Q: The target is a DUF3305 domain-containing protein from Chromatiales: MRFQPLVNIPVAVVLARKEISRSGWTILNWEGVAVLAGERFAAGEARRQLLSEADGVAQYLWDGLRLELYRDAAETYWFNLTATEPSLFIICSEEEGGELLPIAVTADHDQSTSATEADCKVFAVPIPAEIIPQLEEFVMTHFKPQKRRKRRRDELSGDGVQ

The starting binder is a nanobody: QVQLQESGGGLVQAGGSLRLSCTVSGRTSRLYVVGWFRQAAGKGREFVAAMSSSGYSTYHTDSVKGRFTISKDSAKNTMYLQMNSLKPEDTAVYYCAHREAFGGYRSSEDYDNWGQGTQVTVSS

In silico complex, binder last:
Amino acid sequence: MRFQPLVNIPVAVVLARKEISRSGWTILNWEGVAVLAGERFAAGEARRQLLSEADGVAQYLWDGLRLELYRDAAETYWFNLTATEPSLFIICSEEEGGELLPIAVTADHDQSTSATEADCKVFAVPIPAEIIPQLEEFVMTHFKPQKRRKRRRDELSGDGVQ
Amino acid sequence: QVQLQESGGGLVQAGGSLRLSCTVSGRTSRLYVVGWFRQAAGKGREFVAAMSSSGYSTYHTDSVKGRFTISKDSAKNTMYLQMNSLKPEDTAVYYCAHREAFGGYRSSEDYDNWGQGTQVTVSS
Repeated sequence: MRFQPLVNIPVAVVLARKEISRSGWTILNWEGVAVLAGERFAAGEARRQLLSEADGVAQYLWDGLRLELYRDAAETYWFNLTATEPSLFIICSEEEGGELLPIAVTADHDQSTSATEADCKVFAVPIPAEIIPQLEEFVMTHFKPQKRRKRRRDELSGDGVQ
Repeated sequence: QVQLQESGGGLVQAGGSLRLSCTVSGRTSRLYVVGWFRQAAGKGREFVAAMSSSGYSTYHTDSVKGRFTISKDSAKNTMYLQMNSLKPEDTAVYYCAHREAFGGYRSSEDYDNWGQGTQVTVSS
């Protein structure tokens, strides 16, 4: 049984699409651009919206998605935040003609790996500034590993001060 | 192993300002917390403020909120405690402390590494 998420943040996904023509064949090339956070994205309809189009590149926004944080994934979120490139992962299903549909946004690298193994397209993007403190607080609240065994009391940083 | 060096303490009149510095050196994960604590004569260590190493998460105890600001200089691995509108009750030895960014941040027992402390004295 899956627990309910403890945190549920409305987000929008931004992807870029470029058409590449090669020998009369057209291929769609997609890139993850951003995840945006805000209550304005809580509309509930993951409808594609054109943001810009120039030089053969179109940027699209999908709202109606949510970043969900689960207590049992707090350690995975900690590993994400301590990585060289802390990221959110945009999970997309592939539609006919090479079109993509974002279906989830996650901070859980294991979920992103499972989605890739299930033939989803996954993009890593920077964590938005307004999400970072929420994710950090979530980790500090819910990930409580056993402290390492102390070698000696005189090696504790300042706790021995009278 | 992580080492912490404080500086910036001193004597100041009430209403004045000081900026404390805490330089973090040694090997640590990319996400850690630096906390500032203070200890007045005859009292225990009191939580003042904390910041995550990313600079995005900050916390202040209620008595210093609006007066003290914690910030960082990523180029120097230095965190600052800017103390404005100082009051005599802010007089204490101020310590910076470091921990990995998990678990609590308000208790001195949450922190693994400590500086030696710097005295702040606020005259009335």

Where do they meet?

A: The target offers helical residues, including Trp78, Leu81, Thr82, Glu136 and Met140, and loop residues such as Thr84 and Phe143 to Lys147. All three nanobody CDR loops take part. Numbering is sequential along each chain, not an antibody scheme. Every structure and outcome here is computed, with no laboratory measurement behind it.

Q: What does S57N, in the binder's CDR2, do?

A: The modelled interface deteriorates sharply. Ser57 hydrogen-bonds to target Glu136, as do binder Ser52 and Ser54, but with Asn57 no reliable pose emerges. The longer amide may fit poorly among hydroxyls gathered around one carboxylate.

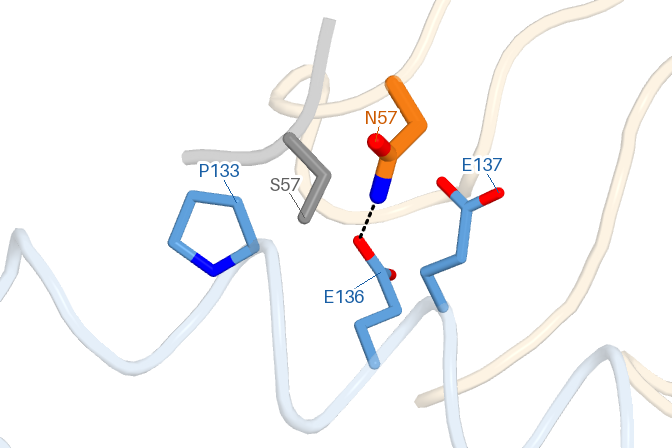
S57N near target Pro133, Glu136 and Glu137, with the old side chain gray, the new one orange and target residues blue. Here and below, any dashes link polar atoms that lie close in one sampled model; only those that persist from model to model count as bonds in the text.

Q: And G103R, in CDR3?

A: This brings a large deterioration, leaving the binder's placement uncertain. Gly103 makes a backbone-to-backbone hydrogen bond with target Met140, a close approach that probably leaves no room for arginine.

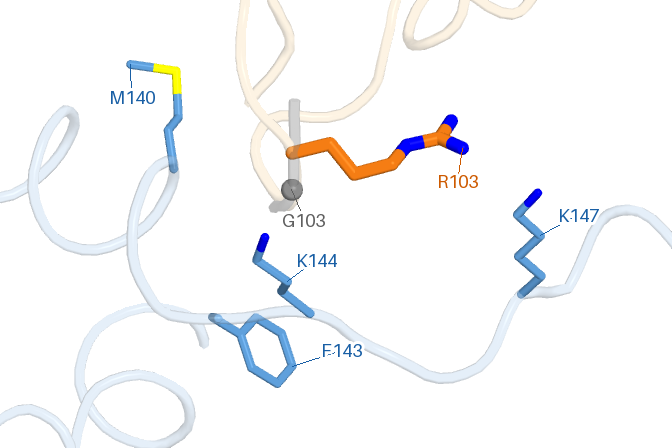
G103R beside target Met140, Phe143, Lys144 and Lys147.

Q: What about F102Y, next door?

A: The modelled interface improves, making this the best design so far. Like phenylalanine, Tyr102 rests against target Trp78, Phe143 and Pro145. The pose shifts: binder Val33 and Tyr105 replace Tyr59 against target Met140, and binder Arg30 leaves target Thr82. The ring still suits its nonpolar neighbours, but no contact shows why the hydroxyl helps.

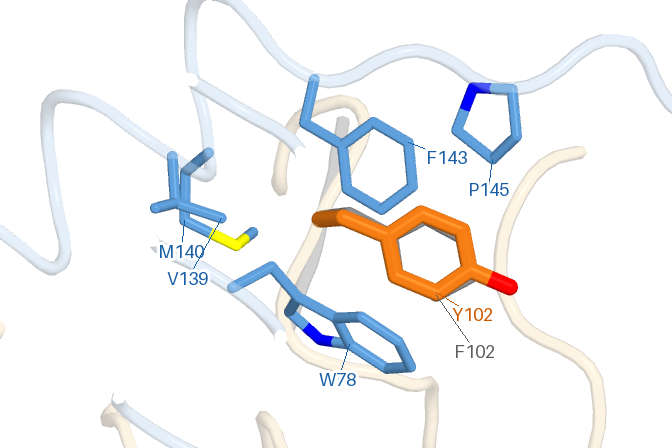
F102Y with target Trp78, Val139, Met140, Phe143 and Pro145.

Q: How does V33I, in CDR1, fare?

A: The modelled interface is essentially unchanged, so Val33 stays. The pose moves, but either branched side chain touches target Met140, and the extra carbon seems to add little.

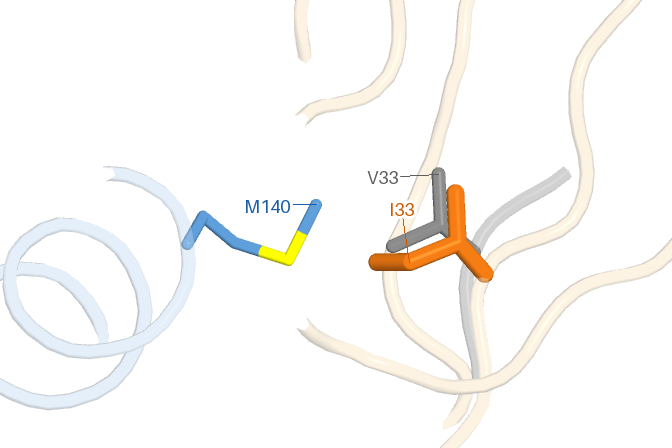
V33I beside target Met140.

Q: What if L31N and Y102F come together?

A: The modelled interface deteriorates greatly, and no dependable pose remains. Leu31 had lain against target Leu81 and Glu136, and Tyr102 against Trp78, Phe143 and Pro145. Since the starting design docks with Phe102, the likelier cause is polar Asn31 in a spot suited to a hydrophobic side chain.

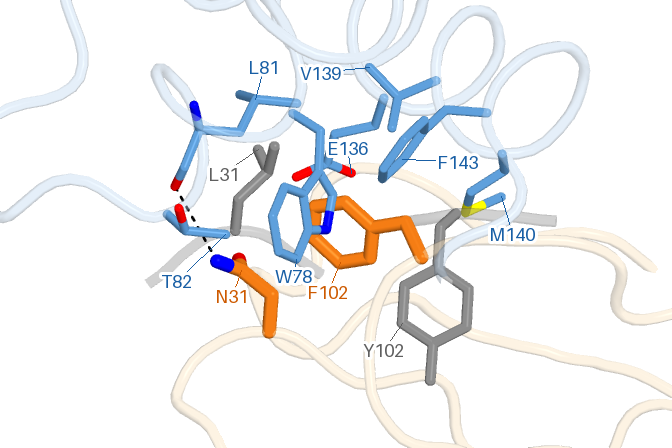
L31N and Y102F with target Trp78, Leu81, Thr82, Glu136, Val139, Met140 and Phe143.

Q: What follows from R30K, in CDR1?

A: A deterioration of the modelled interface. Arg30 leans on target Thr84, whereas Lys30 hydrogen-bonds to its backbone. The pose shifts, and binder Tyr59 displaces Tyr105 at target Met140. Both residues are positive, so arginine's broad, flat end may be what matters.

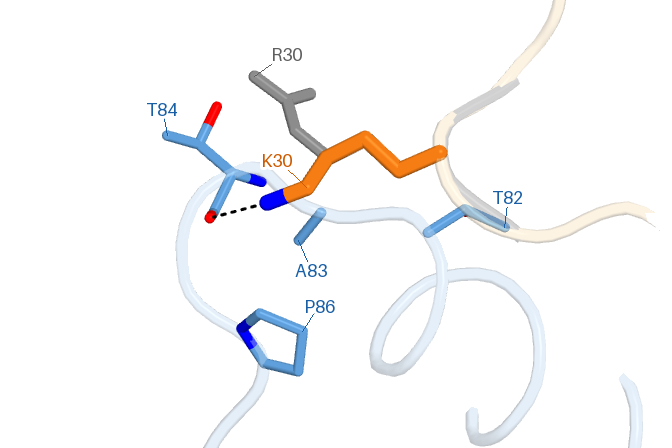
R30K near target Thr82, Ala83, Thr84 and Pro86, with the old binder laid onto the new pose.

Q: And Y56R, in CDR2?

A: Here the modelled interface deteriorates steeply, with no trustworthy placement. Tyr56 covers target Ala129, Ile132 and Pro133, a nonpolar patch that presumably suits a ring better than a flexible, charged chain.

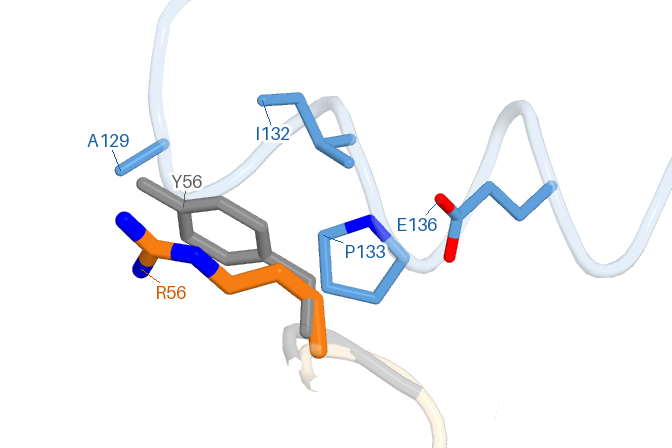
Y56R with target Ala129, Ile132, Pro133 and Glu136.

Q: What does L31F do?

A: It improves the modelled interface and joins Tyr102 in the best design so far. Phe31 keeps leucine's contacts with target Leu81 and Glu136 and also reaches Trp78, Thr82 and Val139, apparently filling this largely hydrophobic hollow better. As the pose shifts, binder Arg30 regains target Thr82, while binder Tyr59 and Ala101 take over from Val33 and Tyr105 at target Met140.

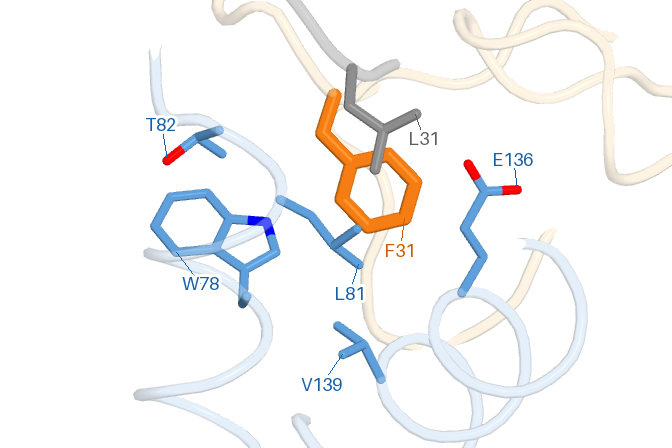
L31F among target Trp78, Leu81, Thr82, Glu136 and Val139.

Q: What about S52T, in CDR2, with A101G, in CDR3?

A: The modelled interface improves, and both replacements are carried forward. Thr52 keeps serine's hydrogen bond to target Glu136 and adds packing against Glu136 and Met140, plausibly through its methyl group. Ala101 had pressed on Met140, whereas Gly101 only grazes Trp78, Val139 and Met140. Binder Gly104 loses a backbone hydrogen bond to Met140. This step cannot separate the two effects.

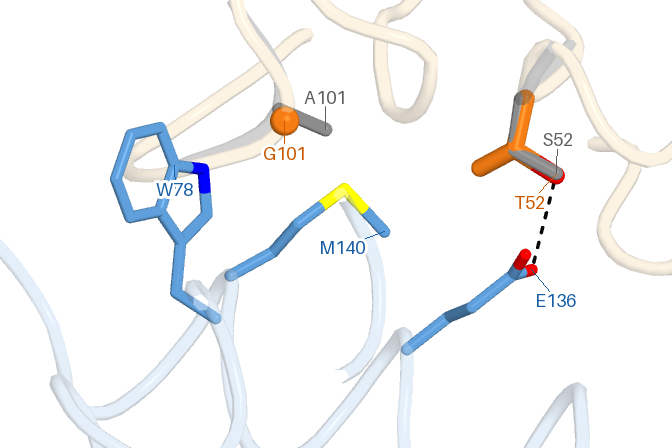
S52T and A101G with target Trp78, Glu136 and Met140.

Q: And S29G, in CDR1, with G104S, in CDR3?

A: The modelled interface deteriorates badly. Ser29 brushes target Thr82, while Gly29 has no lasting contact. Gly104 skims Met140, while Ser104 lies against Lys144. Binder Tyr102 gains target Leu81, Glu136 and Met140, but binder Arg30 loses Thr82 and Thr84, and Phe31 loses Trp78. Either replacement could alter loop flexibility and so unsettle CDR1.

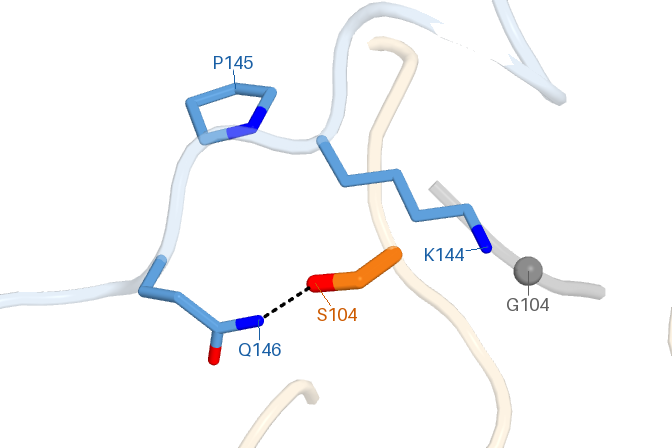
G104S near target Lys144, Pro145 and Gln146.

Q: How does Y59R, in CDR2, turn out?

A: The deterioration is large, and the model finds no convincing pose. Tyr59 hydrogen-bonds to target Glu137 and packs against Met140. Arginine could in principle pair with the glutamate, but apparently cannot stand in for a rigid ring with a polar tip.

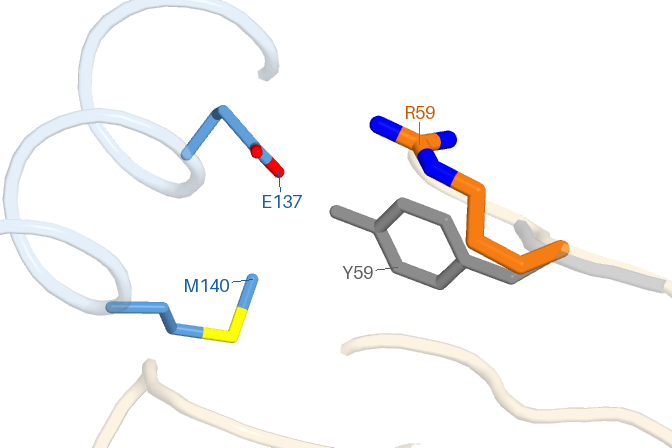
Y59R near target Glu137 and Met140, with the variant laid onto the earlier design's pose.

Q: What happens with D110W, in CDR3?

A: The modelled interface deteriorates markedly. Trp110 retains aspartate's backbone hydrogen bond to target Lys147 and adds packing on Lys144 and Lys147. The contacts don't explain the decline, though losing a negative charge near these lysines might.

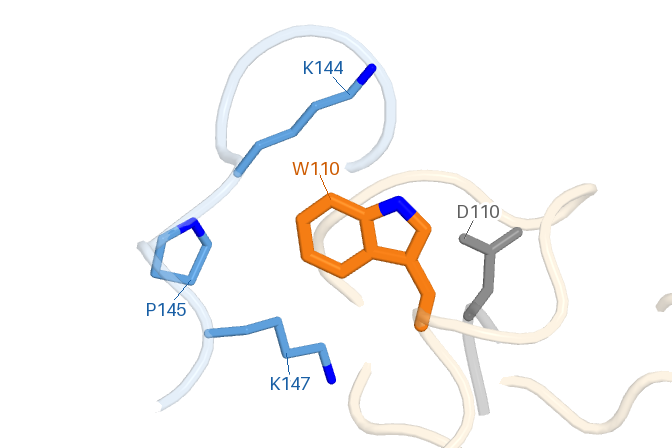
D110W with target Lys144, Pro145 and Lys147.

Q: And F31W?

A: With tryptophan, the modelled interface deteriorates heavily. Trp31 keeps target Trp78, Leu81, Thr82 and Glu136, trades Val139 for Met140 and hydrogen-bonds to Glu136. However, binder Gly103 loses its backbone hydrogen bond to target Phe143. The larger ring may overfill the hollow and disturb CDR3.

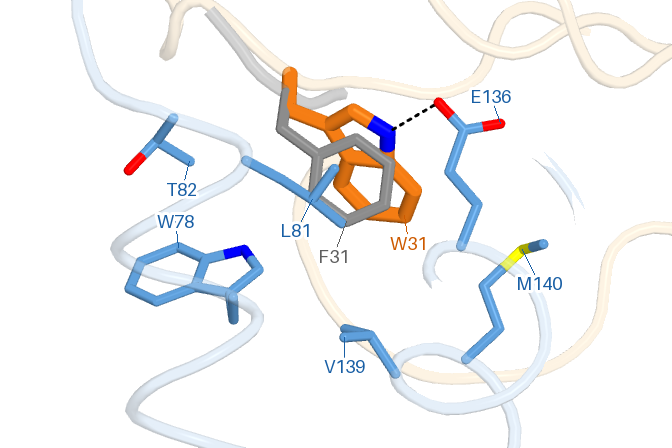
F31W among target Trp78, Leu81, Thr82, Glu136, Val139 and Met140.

Q: What about R30I together with D110Y?

A: The pair causes a large deterioration of the modelled interface. Arg30 touches target Thr82 and Thr84 and hydrogen-bonds to the latter, while Ile30 only packs on Thr84. Tyr110 lies against target Lys147 without aspartate's backbone hydrogen bond, and binder Gly103 loses its bond to Met140. Lost polar contacts may be the cause, but neither replacement can be singled out.

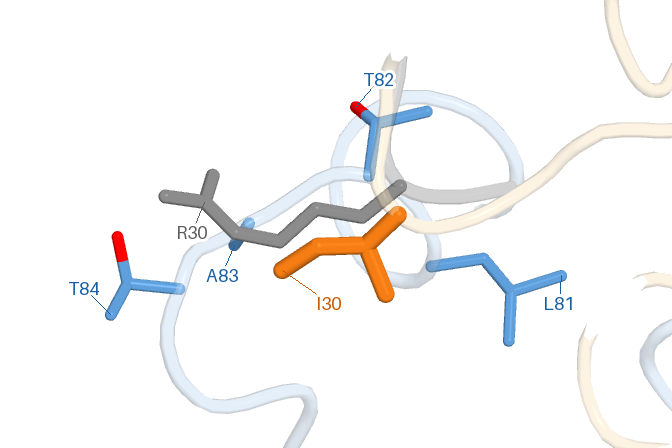
R30I near target Leu81, Thr82, Ala83 and Thr84.

Q: And G101I?

A: The modelled interface deteriorates, so Gly101 stays. Where glycine makes only glancing contact, Ile101 gains a backbone hydrogen bond to target Trp78 and packs on Leu81, Glu136 and Met140. Binder Val33 regains Met140, but Phe31 leaves Trp78 and picks up Pro86 and Ile132, and Arg30 loses Thr82 and Thr84. The added bulk seems to push CDR1 aside.

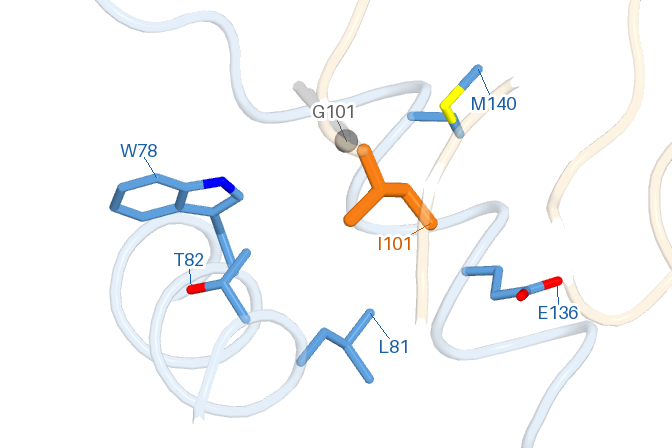
G101I with target Trp78, Leu81, Thr82, Glu136 and Met140.

Q: Which design is best overall?

A: The one carrying L31F, S52T, A101G and F102Y. Its modelled interface is greatly improved over the start and is predicted with confidence: QVQLQESGGGLVQAGGSLRLSCTVSGRTSRFYVVGWFRQAAGKGREFVAAMTSSGYSTYHTDSVKGRFTISKDSAKNTMYLQMNSLKPEDTAVYYCAHREGYGGYRSSEDYDNWGQGTQVTVSS

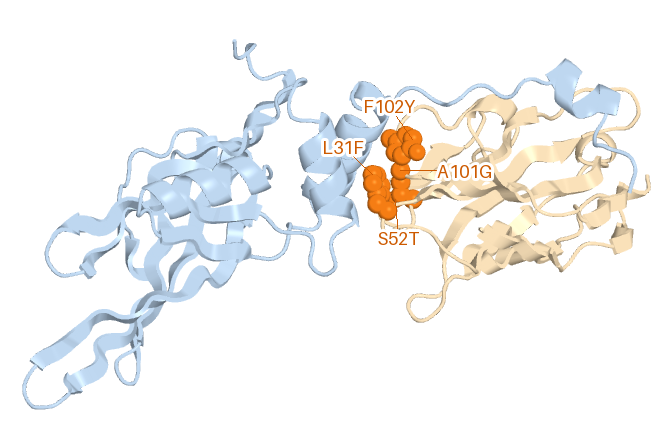
The final complex, with the target pale blue, the binder pale orange and side chains that differ from the start as orange spheres.

Q: What does this target want from a binder?

A: The predictions favor well-fitted aromatic rings: binder Phe31 in the hollow around target Leu81, Tyr102 against Trp78, Phe143 and Pro145, Tyr56 over Ala129 and Ile132, and Tyr59 at Glu137 and Met140. They favor small hydroxyl residues, binder Thr52, Ser54 and Ser57, around target Glu136, and Arg30 at target Thr82 and Thr84.

In CDR3 they favor little bulk at 101, and glycine at 103, whose backbone bonds to target Met140 and Phe143. Binder Asp110 and Asp112 face target Lys147, the latter in a salt bridge, although binder Arg99 puts a like charge nearby.

They argue against arginine at 56, 59 or 103, asparagine at 31 or 57, and tryptophan at 31 or 110. Extra contacts at one position are a poor bargain when they dislodge a neighbouring loop.